Nanobody mutations against cobalamin biosynthesis protein CbiX

This site on the bacterial protein CbiX posed a problem of mixed chemistry. Acidic and basic side chains lay close together among aromatic rings, so a charged binder residue could attract one neighbour while repelling another. All structures and binding outcomes here were computed, and none was measured in an experiment.

Target sequence: MDVRRFLKGMDKNQNAAVLIVGHGSTVNPDSSAPTWIHAREIQGRKIFGDVRCAFWKEEPSLRDARFFFDDKTIRKVFVVPNFISEGYFTQAVIPRELELKGPVTTRANGQISNQWATTRL

Starting nanobody: QVQLVESGGGLVQAGGSLRLSCAASGIDIEDFDMAWYRQDPGKQRALVARINSSGNTYYDDSVKGRFTISRDNAKNTVHLQMNSLKPEDTAVYYCNAYDRREAEYYWGQGTQVTVSS

Backbone model:
Amino acid sequence: MDVRRFLKGMDKNQNAAVLIVGHGSTVNPDSSAPTWIHAREIQGRKIFGDVRCAFWKEEPSLRDARFFFDDKTIRKVFVVPNFISEGYFTQAVIPRELELKGPVTTRANGQISNQWATTRL
Amino acid sequence: QVQLVESGGGLVQAGGSLRLSCAASGIDIEDFDMAWYRQDPGKQRALVARINSSGNTYYDDSVKGRFTISRDNAKNTVHLQMNSLKPEDTAVYYCNAYDRREAEYYWGQGTQVTVSS
């Protein structure tokens, strides 16, 4: 993932959040480090109100990620896959675990409502 | 530097209660999202309950109505009150803190909860 490319042309929007999705590993705890480096770099630009990671094989789990954004000020979540290929994980696993129902999914969770959309790298 | 220390785990009969505590040092939890995760043997950790810096809470469906997460910012502690415990609640429970400003996660060492029938 190229953070500069992802951020190109984006205006500051504290009502938007980023969820970077990596694969992770149960064997190598360092496998998630590049994804966290990206998250910290994005957060340091102060563009978004919240920046988080989720992983298929590590914590925080992708399985739990649909519940991460519980701040009423977050109206939109950009889901950014951090995979070399866009195959099975981007097309099947991520939409399944986040319960995405198309290019834009509106979620309601108590008094919190926001839109989720996958953004290509 | 940052340390989260869980306590209050142990062995309890089904139907009983436990109160888990998480003491934080090296951070001021007032600015953090706090959570409890559980880990079953051979499985990944799973989110049980979360409380954000504004006091908004989330609970996994399996624990709603039985567990309550709370925070005491003055004492720098987070708690999980666990009522009506079931054998299925047996796991290692971990305290977790997330700093939204720095995109940093911190984990405790875990505390064992064992619920016997």

Numbering ran sequentially along each chain, not by an antibody scheme. Each step mutated the reference, meaning the best design so far, and was compared with it.

In the starting model, the binder's CDR2 lay against target F67, F68 and D70, and its CDR3 reached target W36, R40, D50 and D71. Binder D33 paired with target R52, while framework residues met the target loop from W56 to E59.

The first step, Y58F in CDR2, left predicted binding about the same. Either ring rested against target F67, suggesting that the tyrosine hydroxyl contributed little. The starting design remained the reference.

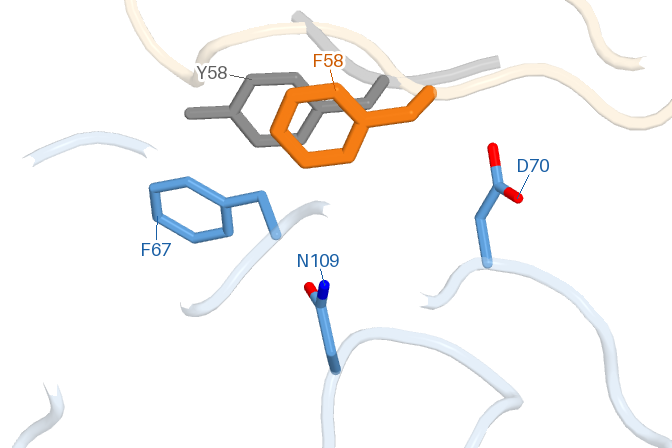
Y58F beside target F67, D70 and N109, with the old side chain gray, the new one orange and target residues blue. Dashes in these pictures mark polar contacts in a single prediction; the text goes by what most predictions agree on, which may be fewer bonds.

N56D in CDR2 with R100Y in CDR3 came out far behind in the prediction. N56 had hydrogen-bonded to the backbone of target D70, and R100 had formed salt bridges with target D50 and D71. The variant could not be placed reliably and was dropped. Adding an acid and removing a cation beside these aspartates could both have hurt.

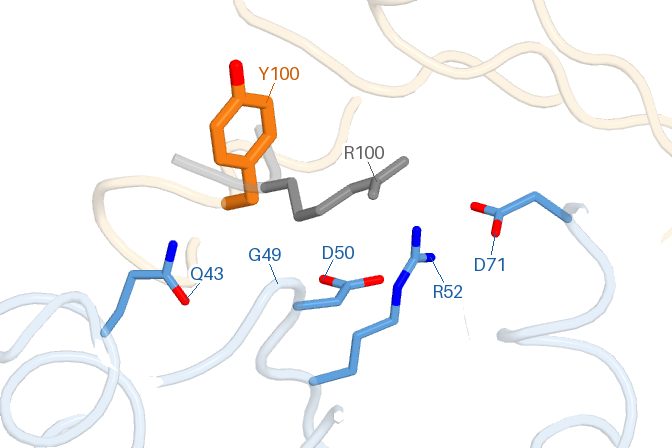
R100Y with target Q43, G49, D50, R52 and D71.

With Y58Q, the nanobody was predicted to bind much more tightly. Glutamine kept the contact with target F67, reached D70, and added hydrogen bonds to the F67 backbone and N109. Its flexible amide probably satisfied polar groups that neither ring had engaged. In the framework, binder Q44 gained a hydrogen bond to the target E58 backbone, and binder L47 met target F67. This became the reference.

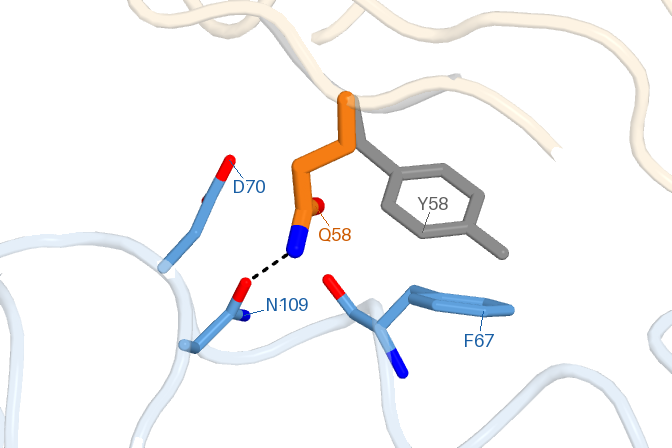
Y58Q with target F67, D70 and N109.

Next, D33Y in CDR1 with R100Q and Y105D in CDR3 fell far behind in the prediction and was discarded. The mutations removed the charges that paired with target R52 and D71, and replaced a ring lying against target W36 and P60 with a carboxylate. No dependable pose emerged, and the three effects could not be separated.

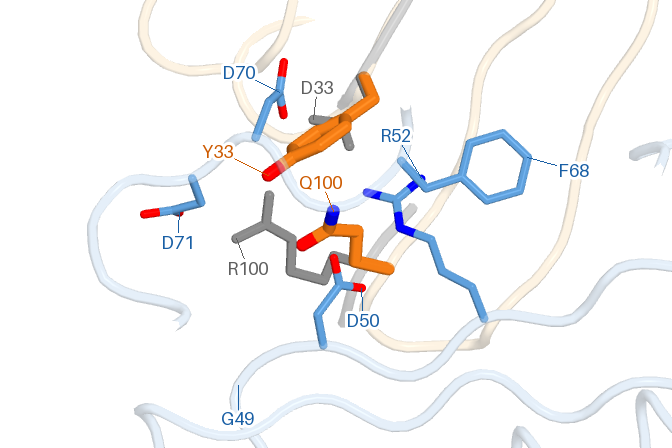
R100Q and D33Y, laid onto the earlier design's pose, with target D50, R52, D70 and D71.

D33Q with R50E in CDR2 was predicted to bind far more weakly, and the reference stood. D33 had bridged to target R52, while R50 had bridged to target D70 and lain against F67 and F68. The new binding geometry was uncertain, but losing both ion pairs and putting an acid near target D70 offered a plausible explanation.

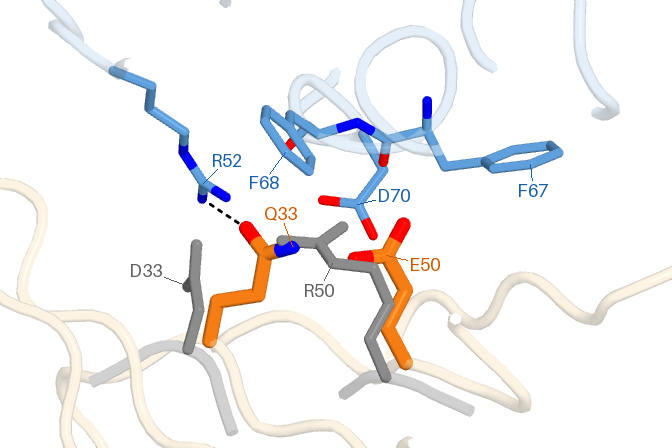
R50E and D33Q with target R52, F67, F68 and D70.

The CDR3 combination Y98P, R100I and Y105F also finished far behind in the prediction, without a trustworthy pose, and was set aside. Y98 had contacted target W36 and R52 and hydrogen-bonded to the V51 backbone. Proline could have lost those contacts and bent the loop, and isoleucine could not replace the salt bridge of R100. The milder Y105F could not be judged separately.

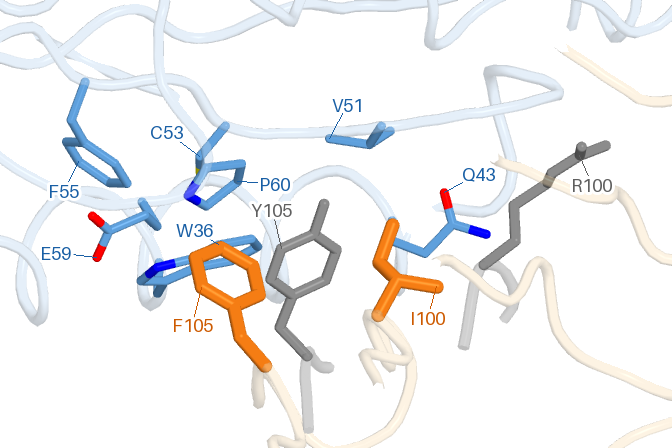
R100I and Y105F, laid onto the earlier design's pose, with target W36, Q43, V51 and P60.

D28T in CDR1 with E104R in CDR3 came out ahead in the prediction, and both were carried forward. Neither residue at position 28 held a lasting contact with the target. E104 had formed a salt bridge with target R40, whereas R104 lay against it, positive beside positive. The contacts did not explain the gain, and neither mutation could be credited alone.

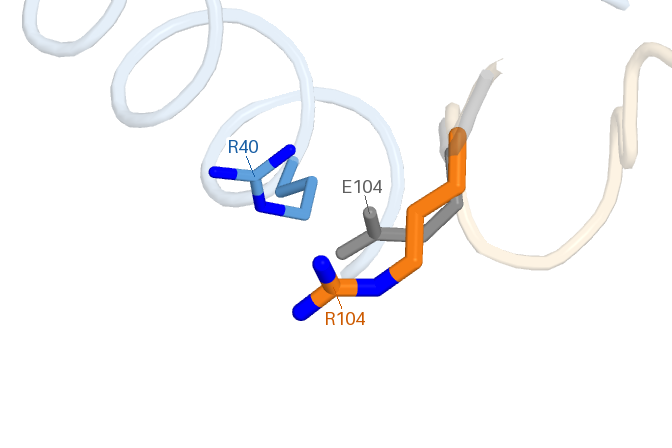
E104R beside target R40.

N56H in CDR2, together with A103V and Y105L in CDR3, was predicted to bind more tightly and became the reference. H56 kept a hydrogen bond to target D70 and added packing against D70, N109 and I112. Where alanine had touched only target R40, V103 also reached W36 and Q43 and hydrogen-bonded to R40 through its backbone. L105 retained the tyrosine's contacts with target W36 and P60. Fuller packing may have produced the gain, though no mutation was isolated.

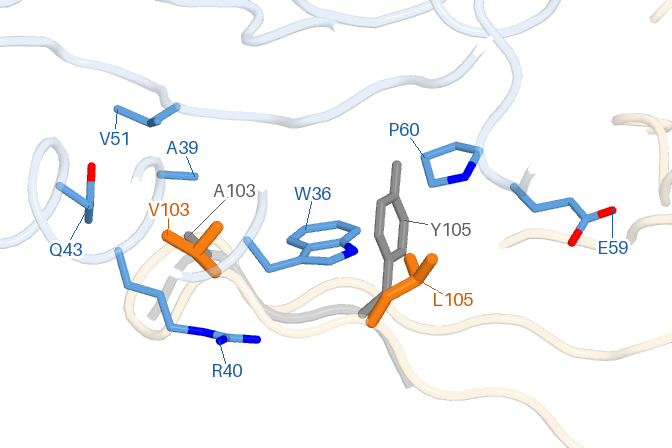
A103V and Y105L with target W36, R40, Q43 and P60.

R104Q made no clear difference to the prediction and was not kept. It exchanged the neighbouring positive charge for a hydrogen bond to target R40. That apparently favourable trade brought no benefit, suggesting that charge matching mattered little at this position.

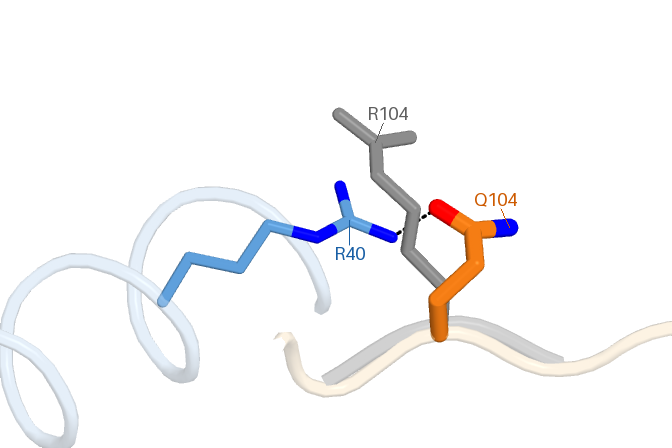
R104Q beside target R40.

Predicted binding was also about unchanged by R101Y in CDR3. Arginine and tyrosine each only grazed target Q43, which probably left little to gain or lose. R101 stayed.

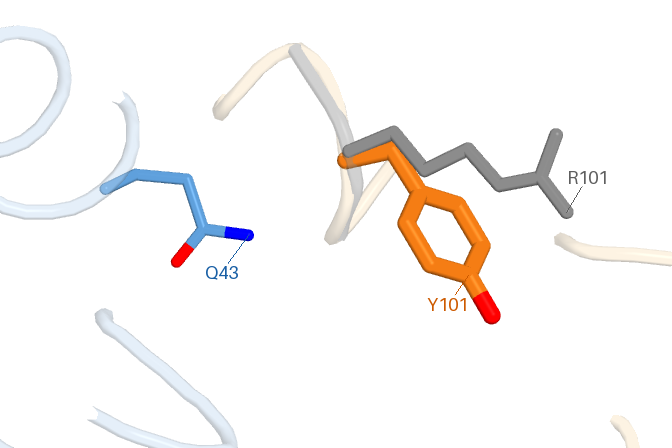
R101Y near target Q43.

Y59R in CDR2 with R100E and R104Y in CDR3 landed far behind in the prediction and was rejected. Position 59 lost its faint contact with target F67, and Y104 only brushed target R40. E100 gained a salt bridge to target R52, but gave up those to D50 and D71 and brought its negative charge near D50. The framework contacts shifted too, with binder R45 losing target E59. The charge reversal at position 100 was a likely contributor, though it was not tested alone.

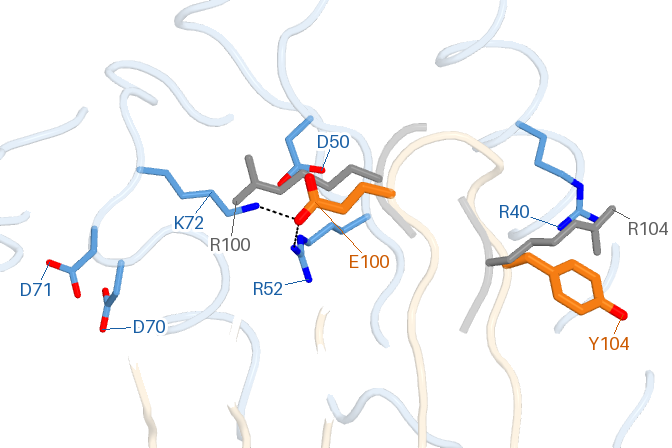
R100E and R104Y with target R40, D50, R52 and D71.

For N52R and H56S in CDR2 with Y98M in CDR3, the prediction was much weaker binding, so the reference held. N52 had hydrogen-bonded to both the side chain and backbone of target D70. Serine was probably too short to match the reach of H56 to target N109 and I112, and methionine lacked the ring and hydroxyl of Y98. Without a credible pose, these explanations remained tentative.

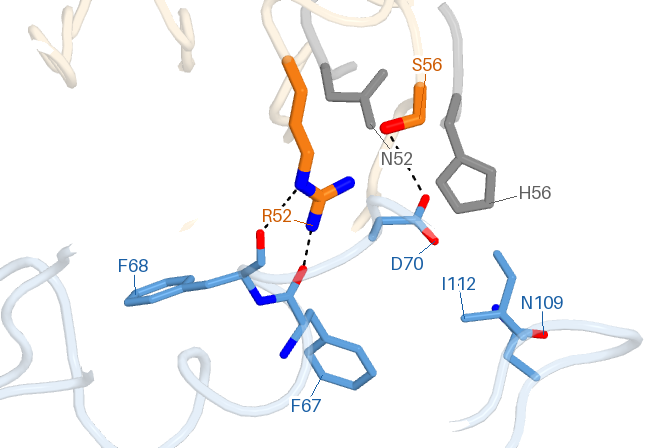
N52R and H56S with target F67, F68, D70, N109 and I112.

Y59F came out level in the prediction and was not adopted. Both rings made only marginal contact with target F67, so the hydroxyl appeared to have no role at the interface.

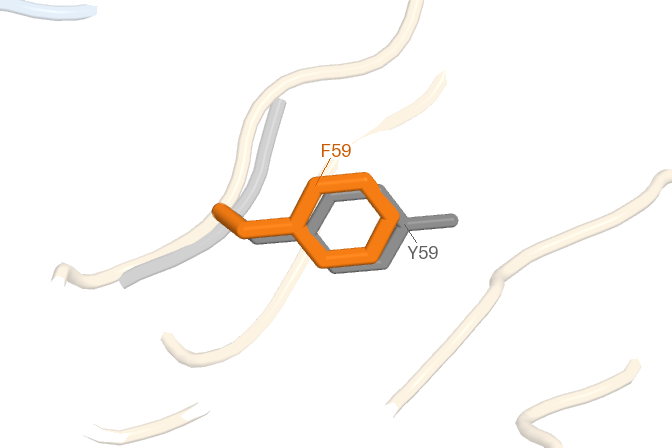
Y59F, with no target residue close enough to be drawn.

R50K, N52R and V103I together were predicted to bind far more weakly and were discarded. K50 kept the salt bridge to target D70 but lost the packing against F68. The new arginine at binder position 52 bridged to target D50 and D70, yet approached the target's own R52 and lacked the asparagine's bond to the D70 backbone. I103 added contacts with target A39 and V51. Meanwhile, binder L47 lost target D64 and F67, and binder Q44 no longer rested against target K57. The local gains may have come at the cost of the wider fit.

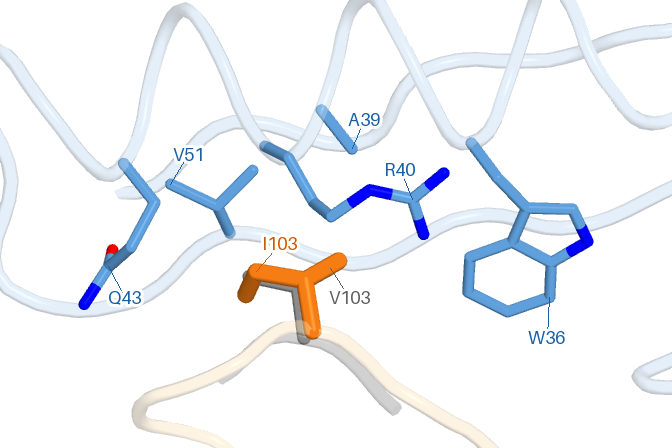
V103I with target W36, A39, R40, Q43 and V51.

L105P neither gained nor lost clearly in the prediction, and leucine stayed. Proline still touched target W36 but lost P60. New hydrogen bonds, from binder R50 to the target F68 backbone and from the binder E102 backbone to target R40, may have compensated.

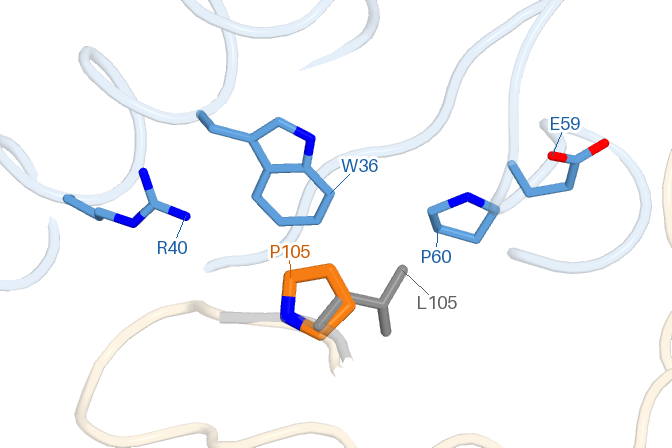
L105P with target W36, R40, E59 and P60.

Q58Y with R100K was predicted to bind about as tightly as the reference and was not retained. Y58 contacted only target F67, and binder H56 lost its hydrogen bond to target D70. K100 kept the salt bridge to target D71, but not to D50. Given the earlier gain from Y58Q, the tie was unexplained by these contacts. The lysine or the intervening mutations may have offset the reversion.

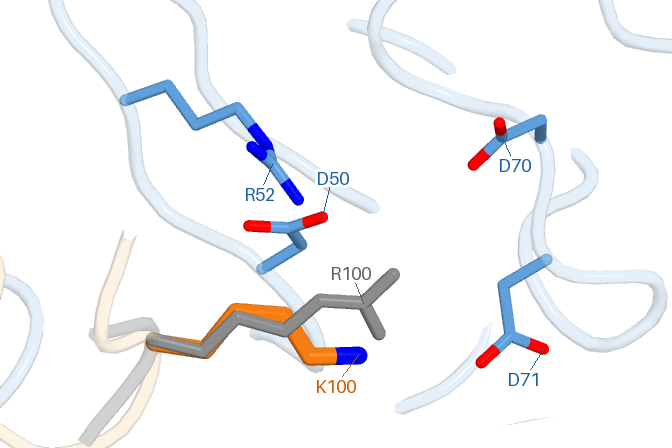
R100K with target D50, R52, D70 and D71.

The best design carried D28T, N56H, Y58Q, A103V, E104R and Y105L. It came out far ahead of the start in the prediction, with a confidently modelled interface.

Final nanobody: QVQLVESGGGLVQAGGSLRLSCAASGITIEDFDMAWYRQDPGKQRALVARINSSGHTQYDDSVKGRFTISRDNAKNTVHLQMNSLKPEDTAVYYCNAYDRREVRLYWGQGTQVTVSS

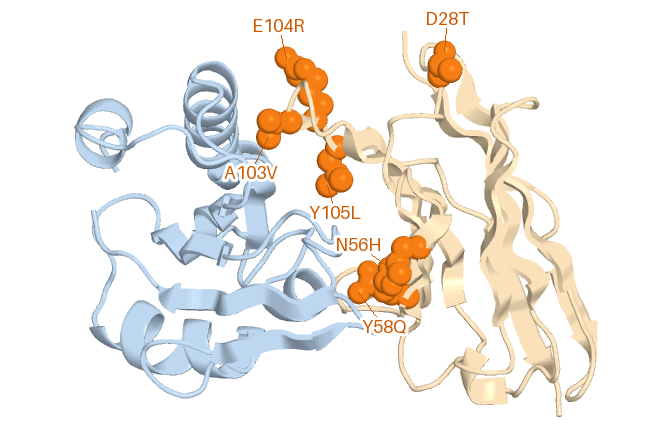
The final complex, with the target pale blue, the binder pale orange and side chains that differ from the start as orange spheres.

Overall, the predictions favoured a CDR2 that combined hydrogen bonding with packing around target F67, D70 and N109, using R50, N52, H56 and Q58. Only Q58 showed its benefit in isolation, and that benefit may have depended on context. In CDR3, they favoured a cation at position 100 facing target D50 and D71, with Y98 and nonpolar side chains at 103 and 105 against target W36. Binder D33 paired with target R52, and framework Q44, R45, L47 and W107 completed the interface. Positions 59, 101 and 104 tolerated the single substitutions tried.

The predictions disfavoured combinations that removed the charge at binder positions 33 or 100, placed acids near the target's aspartates, replaced Y98 or put arginine at binder position 52. Each warning came from grouped mutations, so none established the cost of one change alone.